# Residue replacements in a minibinder against a proteasome endopeptidase complex

The target was the proteasome endopeptidase complex of *Zeugodacus cucurbitae*.

Target sequence: MTIIIGARSENVIILGTDSRITAASFILHSEFSKIEKLSRNIYAAFCGCCSITTELDMIKNDLKMYEYRTHKDSLVFDAANLIRNVIYKNREKLHGTCLIVAGWDYKEDTQLYMIHSNGFLERTSLAAAGSGSEIVEGFLQNRYNTDMSINECKSLVEEGIELAIYNDTSCGGNKSIVIVGRD

Starting minibinder: MSERFRELLEEFLREFNEELEKKGIEIGEPEYEKEFKKHMKKFLKKLKKDFPGVDLVDYILLKAKDYGFYENVFGSGMRFAEFVDFLEEELEEN

The predicted pose of the binder on its target:
Amino acid sequence: MTIIIGARSENVIILGTDSRITAASFILHSEFSKIEKLSRNIYAAFCGCCSITTELDMIKNDLKMYEYRTHKDSLVFDAANLIRNVIYKNREKLHGTCLIVAGWDYKEDTQLYMIHSNGFLERTSLAAAGSGSEIVEGFLQNRYNTDMSINECKSLVEEGIELAIYNDTSCGGNKSIVIVGRD
Amino acid sequence: MSERFRELLEEFLREFNEELEKKGIEIGEPEYEKEFKKHMKKFLKKLKKDFPGVDLVDYILLKAKDYGFYENVFGSGMRFAEFVDFLEEELEEN
């Protein structure tokens, strides 16, 4: 239903998705953001059940309370852990929901996490999930390297989204790209 | 006071991680939260004994941030508000 892609380049992460939402082969909304800002420097892209957005809103509040009580910016790994626990605990209700968490923190700099629908949390430099992700992963793996410039990596992510849109009627609309790093 | 707090926190983290390894419990499993709470209660009892009259909830929240402590809090599956409530409940007098 959705393609989500995350790729690290230099000191940032390029996070991208299509904007289409569909049900039973009908397009319900061709302009829908699938990237949520969780905190100042942390974003999550999701595919699968849209009800995950309610959980992400609650996670935003958890991170705000943490920041208030501890006087520190949220850690990307902590945000990823919160999300993975939600996915694991609700895996029947949220069947097929995956996320990519991208962010920056003072402890480990830029970080990219893939959260699989079974609750498995993976730290990586390149991730794709959702509709057409198998084709997109092959495309990305053949061309991606960690030495790519930000512009090269952004173009690669955009091409990956375009490839998914071309090959899957569940993907469509405009491309949404966020460049994630230290603000 | 901060040296004793560090000693107790490191003891808690060590004992908790050793139990996870012994039982083969992975982060995200229901048993993870159970073990975390069990060892946390032991840690909190020691803190109450060693630091009478201290506002331990705020002290823990501020002082534990540099020790990888919150990785275990969020790994346990608790929301931050739930964790604060847990601390308040366990550290309440009577």

All structures and binding outcomes reported here were computed, not measured.

## Helix 5 periphery and the helix 3 edge

The first step made the replacement E82→D in binder helix 5, where the glutamate had no stable contact with the target. The complex was predicted to form less readily, and the starting design remained the incumbent. No reliable binding arrangement emerged. Contacts did not explain this, although aspartate's lower helix propensity may have mattered.

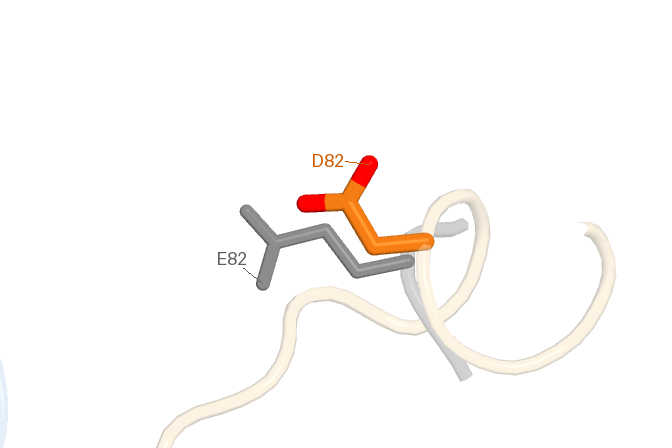
Binder E82→D, with the old side chain gray and the new one orange; target residues, blue in other close-ups, are too distant to appear. The close-ups each come from a single predicted structure, whose polar contacts are dashed; only those that persist from model to model count as bonds in the text.

The next step combined L13→K in helix 1 with K65→P in helix 3. Binder L13 had no persistent target contact, while K65 hydrogen-bonded to the backbone of target T70 and lay against target K72. By the model's reckoning, the variant was a stronger binder, and it became the incumbent. Binder K13 stayed off the interface, P65 rested on target T70 and K72, and binder D66 gained a salt bridge to K72. Removing a positive charge beside that lysine may have helped, but neither replacement was tested alone.

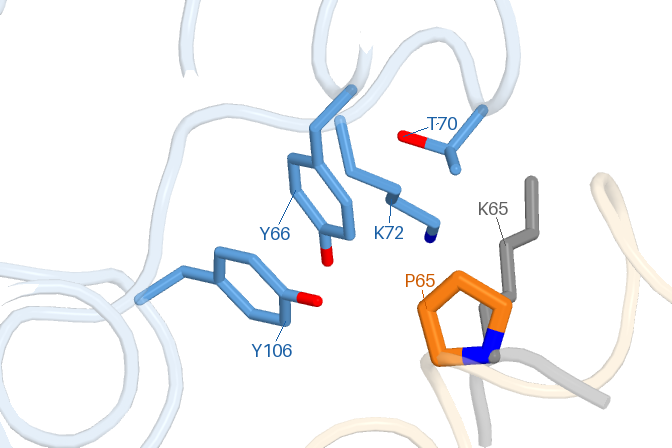
Binder K65→P beside target Y66, T70, K72 and Y106.

## Helix 4, the adjoining loop and the start of helix 5

R79→D altered a binder loop arginine that lay against target D62. Versus the incumbent, the variant was predicted to bind far worse and was discarded. It could not be placed on the target with confidence. Charge repulsion was a likely cause, since the arginine had formed salt bridges with target E55 and D62 in the starting design.

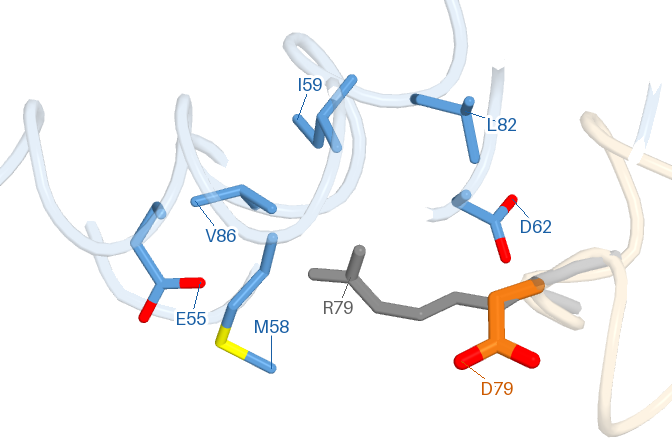
Binder R79→D, laid onto the earlier design's pose, near target E55, M58, I59 and D62.

Y70→H and G75→Y were made together in helix 4. Binder Y70 packed against target Y66 and T70, while G75 only grazed target N81, R84 and N85. With these replacements the complex was expected to form less readily, so neither was kept. Binder H70 hydrogen-bonded to target Y66 and D78, and Y75 met target F77 and N81. Binder F80 gained packing against target D62, but binder E71 lost its contact with F77. The new interactions may not have repaid the cost of burying polar groups or accommodating another ring.

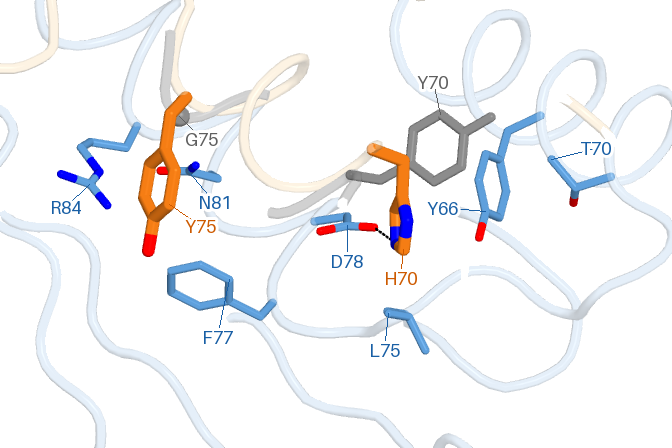
Binder Y70→H and G75→Y among target Y66, T70, F77, D78, N81 and R84.

The following step paired Y70→F with F80→Y. Binder Y70 contacted target Y66 and T70; F80, in helix 5, sat against target M65, Y66 and R69 and made a backbone hydrogen bond to target D62. The model rated the variant a far weaker binder, and the incumbent stood. No dependable complex was obtained. Either the hydroxyl removed at position 70 or the one added at position 80 could have been responsible.

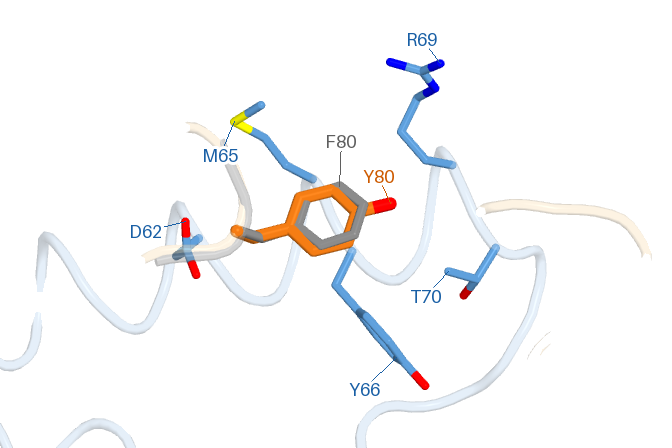
Binder F80→Y, superimposed on the earlier design's pose, with target D62, M65, Y66, R69 and T70.

F80→I exchanged the same ring, seated against target M65, Y66 and R69, for a branched aliphatic side chain. Predicted binding was far worse than the incumbent's, and F80 was retained. The variant had no well-defined position on the target. Together with the preceding step, this suggested a site suited to a flat, wholly nonpolar ring, for which hydrophobicity alone was no substitute.

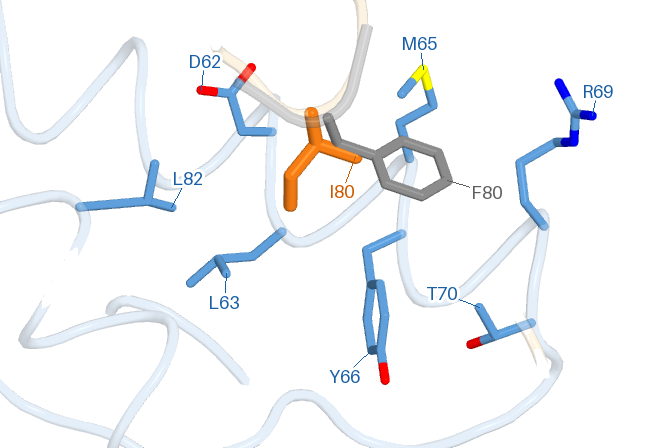
Binder F80→I near target D62, M65, Y66 and R69.

G75→N added an amide side chain where the helix 4 glycine skimmed target N81, R84 and N85. The complex was predicted to form far less readily, and the replacement was dropped. No credible bound structure resulted. Glycine may have allowed a close approach of the helices, although bulk alone was not the explanation, since the variant with tyrosine here had suffered less.

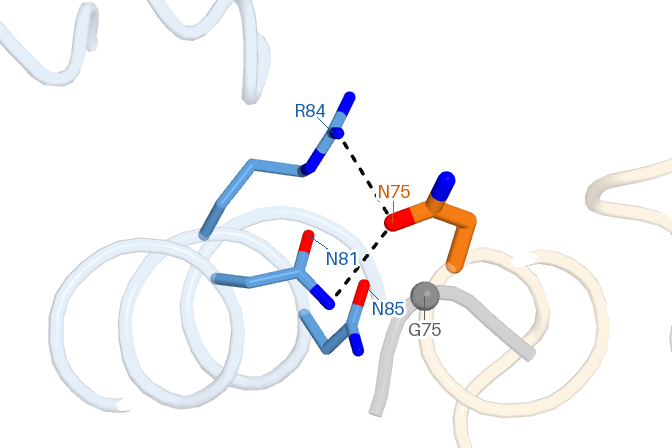
Binder G75→N facing target N81, R84 and N85.

F74→L and R79→Q came next. Binder F74, in helix 4, packed against target Y66, D78 and L82, with a backbone hydrogen bond to target N85; binder R79 touched target D62. By the model's estimate, this was a much weaker binder than the incumbent, and it was set aside. Its placement was uncertain. Reduced aromatic packing and the loss of a positive charge were both plausible causes, and the step did not separate them.

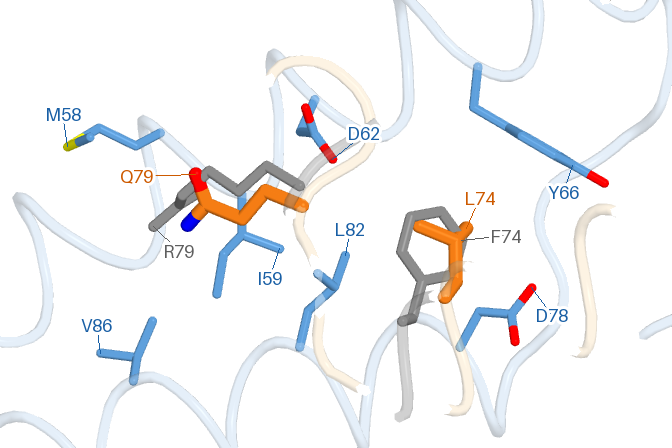
Binder F74→L and R79→Q with target M58, D62, Y66, D78 and L82.

I27→V was combined with G75→Y. Binder I27, in a loop, leaned on target R84, and G75 lightly touched target N81, R84 and N85. Versus the incumbent, the pair was computed to bind worse and was not adopted. Binder V27 only brushed target R84, N85 and Y88, whereas Y75 packed against target F77, N81 and R84. Extra contacts at position 75 again came without a net gain, though shortening residue 27 may have shared the blame.

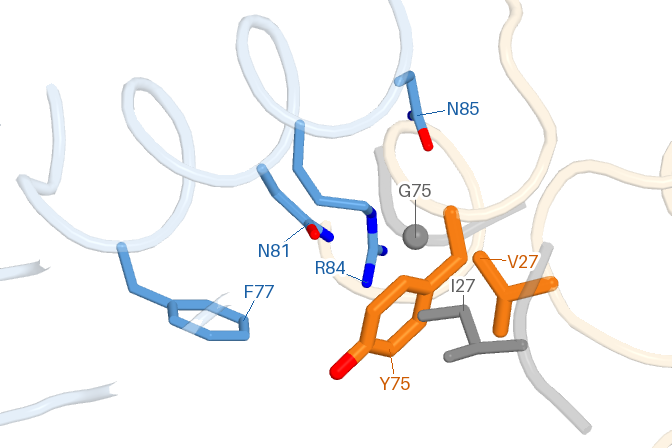
Binder G75→Y and I27→V near target F77, N81, R84 and N85.

Y70→F was then made alone, removing the hydroxyl from the ring that contacted target Y66 and T70. The complex was predicted to form more readily, and the variant became the incumbent. Binder F70 still packed against Y66, though no longer against T70. A nonpolar ring was probably cheaper to bury here. The result also pointed to F80→Y as the damaging member of the earlier pair.

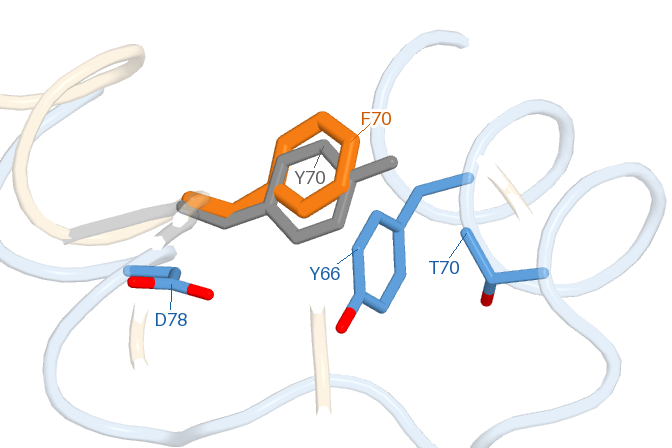
Binder Y70→F beside target Y66, T70 and D78.

## The helix 4 and loop contacts and their supporting helices

L9→A in helix 1 was paired with G77→V in the loop after helix 4. Binder L9 made no lasting target contact, while the G77 backbone hydrogen-bonded to target K89. The model judged the variant a far weaker binder, leaving the incumbent unchanged. It yielded no trustworthy complex. The loop may have needed backbone angles that glycine adopts easily and valine does not, though this step could not exclude an effect of L9→A.

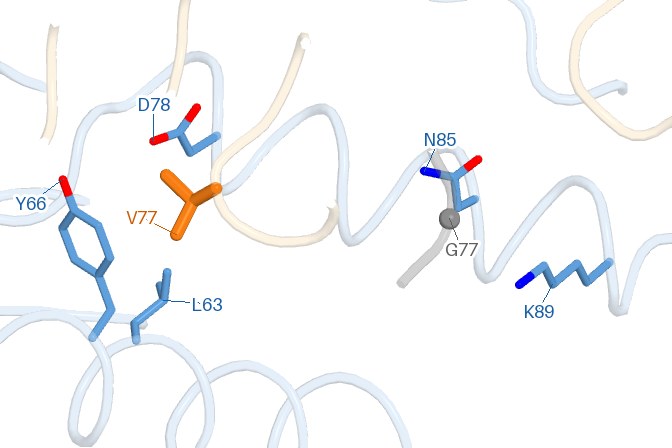
Binder G77→V, overlaid on the earlier design's pose, with target Y66, D78, N85 and K89.

The next step made S76→M in helix 4 and A81→Q in helix 5. Binder S76 had no consistent target contact, and A81 only grazed target D62 and M65. Versus the incumbent, the variant was predicted to bind better, and both replacements were carried forward. Neither new side chain engaged the target steadily. Binder P65 gained packing against target Y66, and binder G75 a backbone hydrogen bond to target R84. Meanwhile, binder I27 lost its packing with R84, and binder R79 lost contacts with target M58 and D62. The benefit appeared indirect, perhaps a shift in seating, and could not be assigned to either replacement.

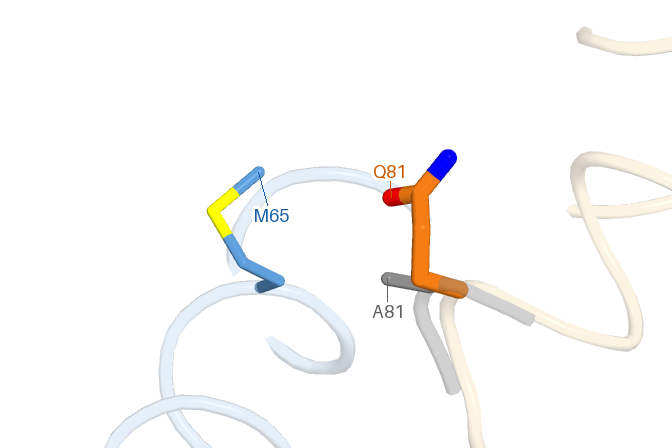
Binder A81→Q beside target M65.

E71→D shortened a helix 4 glutamate that lay against target F77. The complex was expected to form less readily, so E71 stayed. The aspartate's carboxylate sat close to target D78, suggesting that useful packing had been traded for repulsion between like charges.

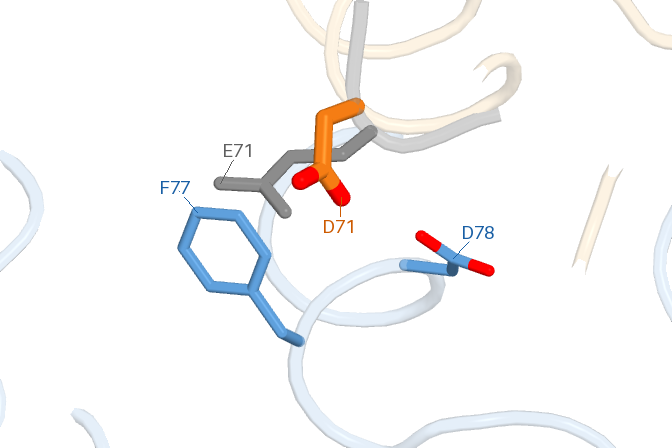
Binder E71→D with target F77 and D78.

L9→A was tried with Y59→L, in helices 1 and 3 respectively; neither original residue had a stable target contact. By the model's reckoning, the variant was a stronger binder, and it replaced the incumbent. Both positions remained off the interface, while the backbone of binder G75 gained a hydrogen bond to target N85. Repacking within the binder may have adjusted helix 4. Tolerance of L9→A here made G77→V the likelier cause of the earlier loss.

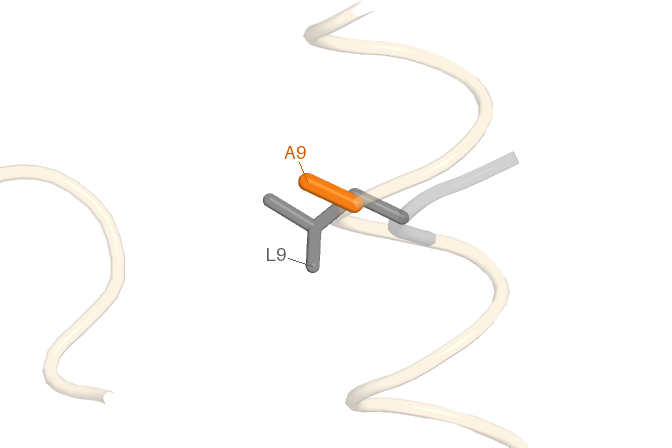
Binder L9→A, with no target residue near enough to be drawn.

G75→S was combined with R79→F. Binder G75 made its backbone hydrogen bond to target N85, and R79 now formed a salt bridge with target D62. Predicted binding was far worse than the incumbent's, and the pair was rejected. Binder S75 hydrogen-bonded to target N81 and, through its backbone, to R84; F79 packed against target M58, I59, D62 and L82. Binder F70 gained contact with target T70, but binder P65 and F80 lost packing against target Y66 and D62, respectively. The new contacts apparently could not offset losing the salt bridge, the glycine, or both.

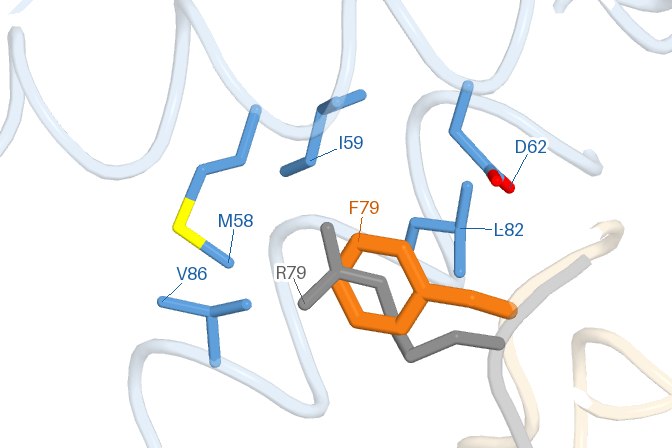
Binder R79→F among target M58, I59, D62, L82 and V86.

## The whole interface

The best design carried L9→A, L13→K, Y59→L, K65→P, Y70→F, S76→M and A81→Q. It was predicted to bind far better than the starting design, with a confidently modelled interface.

Best design: MSERFRELAEEFKREFNEELEKKGIEIGEPEYEKEFKKHMKKFLKKLKKDFPGVDLVDLILLKAPDYGFFENVFGMGMRFQEFVDFLEEELEEN

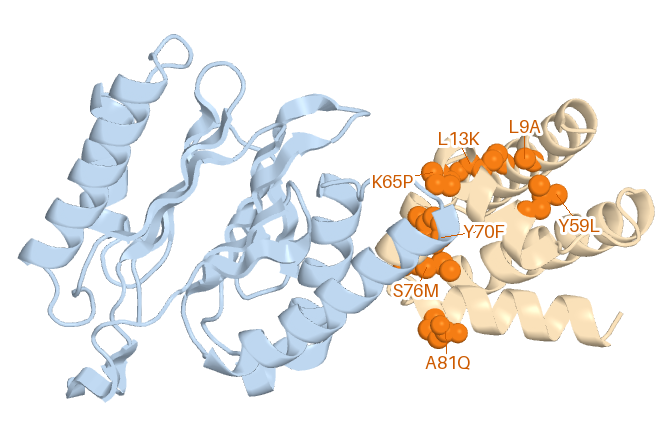
The whole final complex, with the target pale blue, the binder pale orange and side chains that differ from the start as orange spheres.

The predictions favored nonpolar aromatic rings around target Y66, supplied by binder F70, F74 and F80. Complementary charges flanked them: binder D58, D66 and R79 paired with target R69, K72 and D62, respectively. Binder L61, L62 and P65 added packing along target R69 to K72, and the longer acid at binder position 71 reached target F77. Glycine was preferred at binder position 75 and probably at 77, where the backbone hydrogen-bonded to target N85 and K89.

The predictions disfavored replacing binder F80, removing the positive charge at 79, adding side chains at the two glycines, and shortening E71 or E82 to aspartate. Variants that added side-chain contacts in this region were not rewarded for them, whereas the predicted gains came with modest or peripheral changes that preserved the aromatic cluster.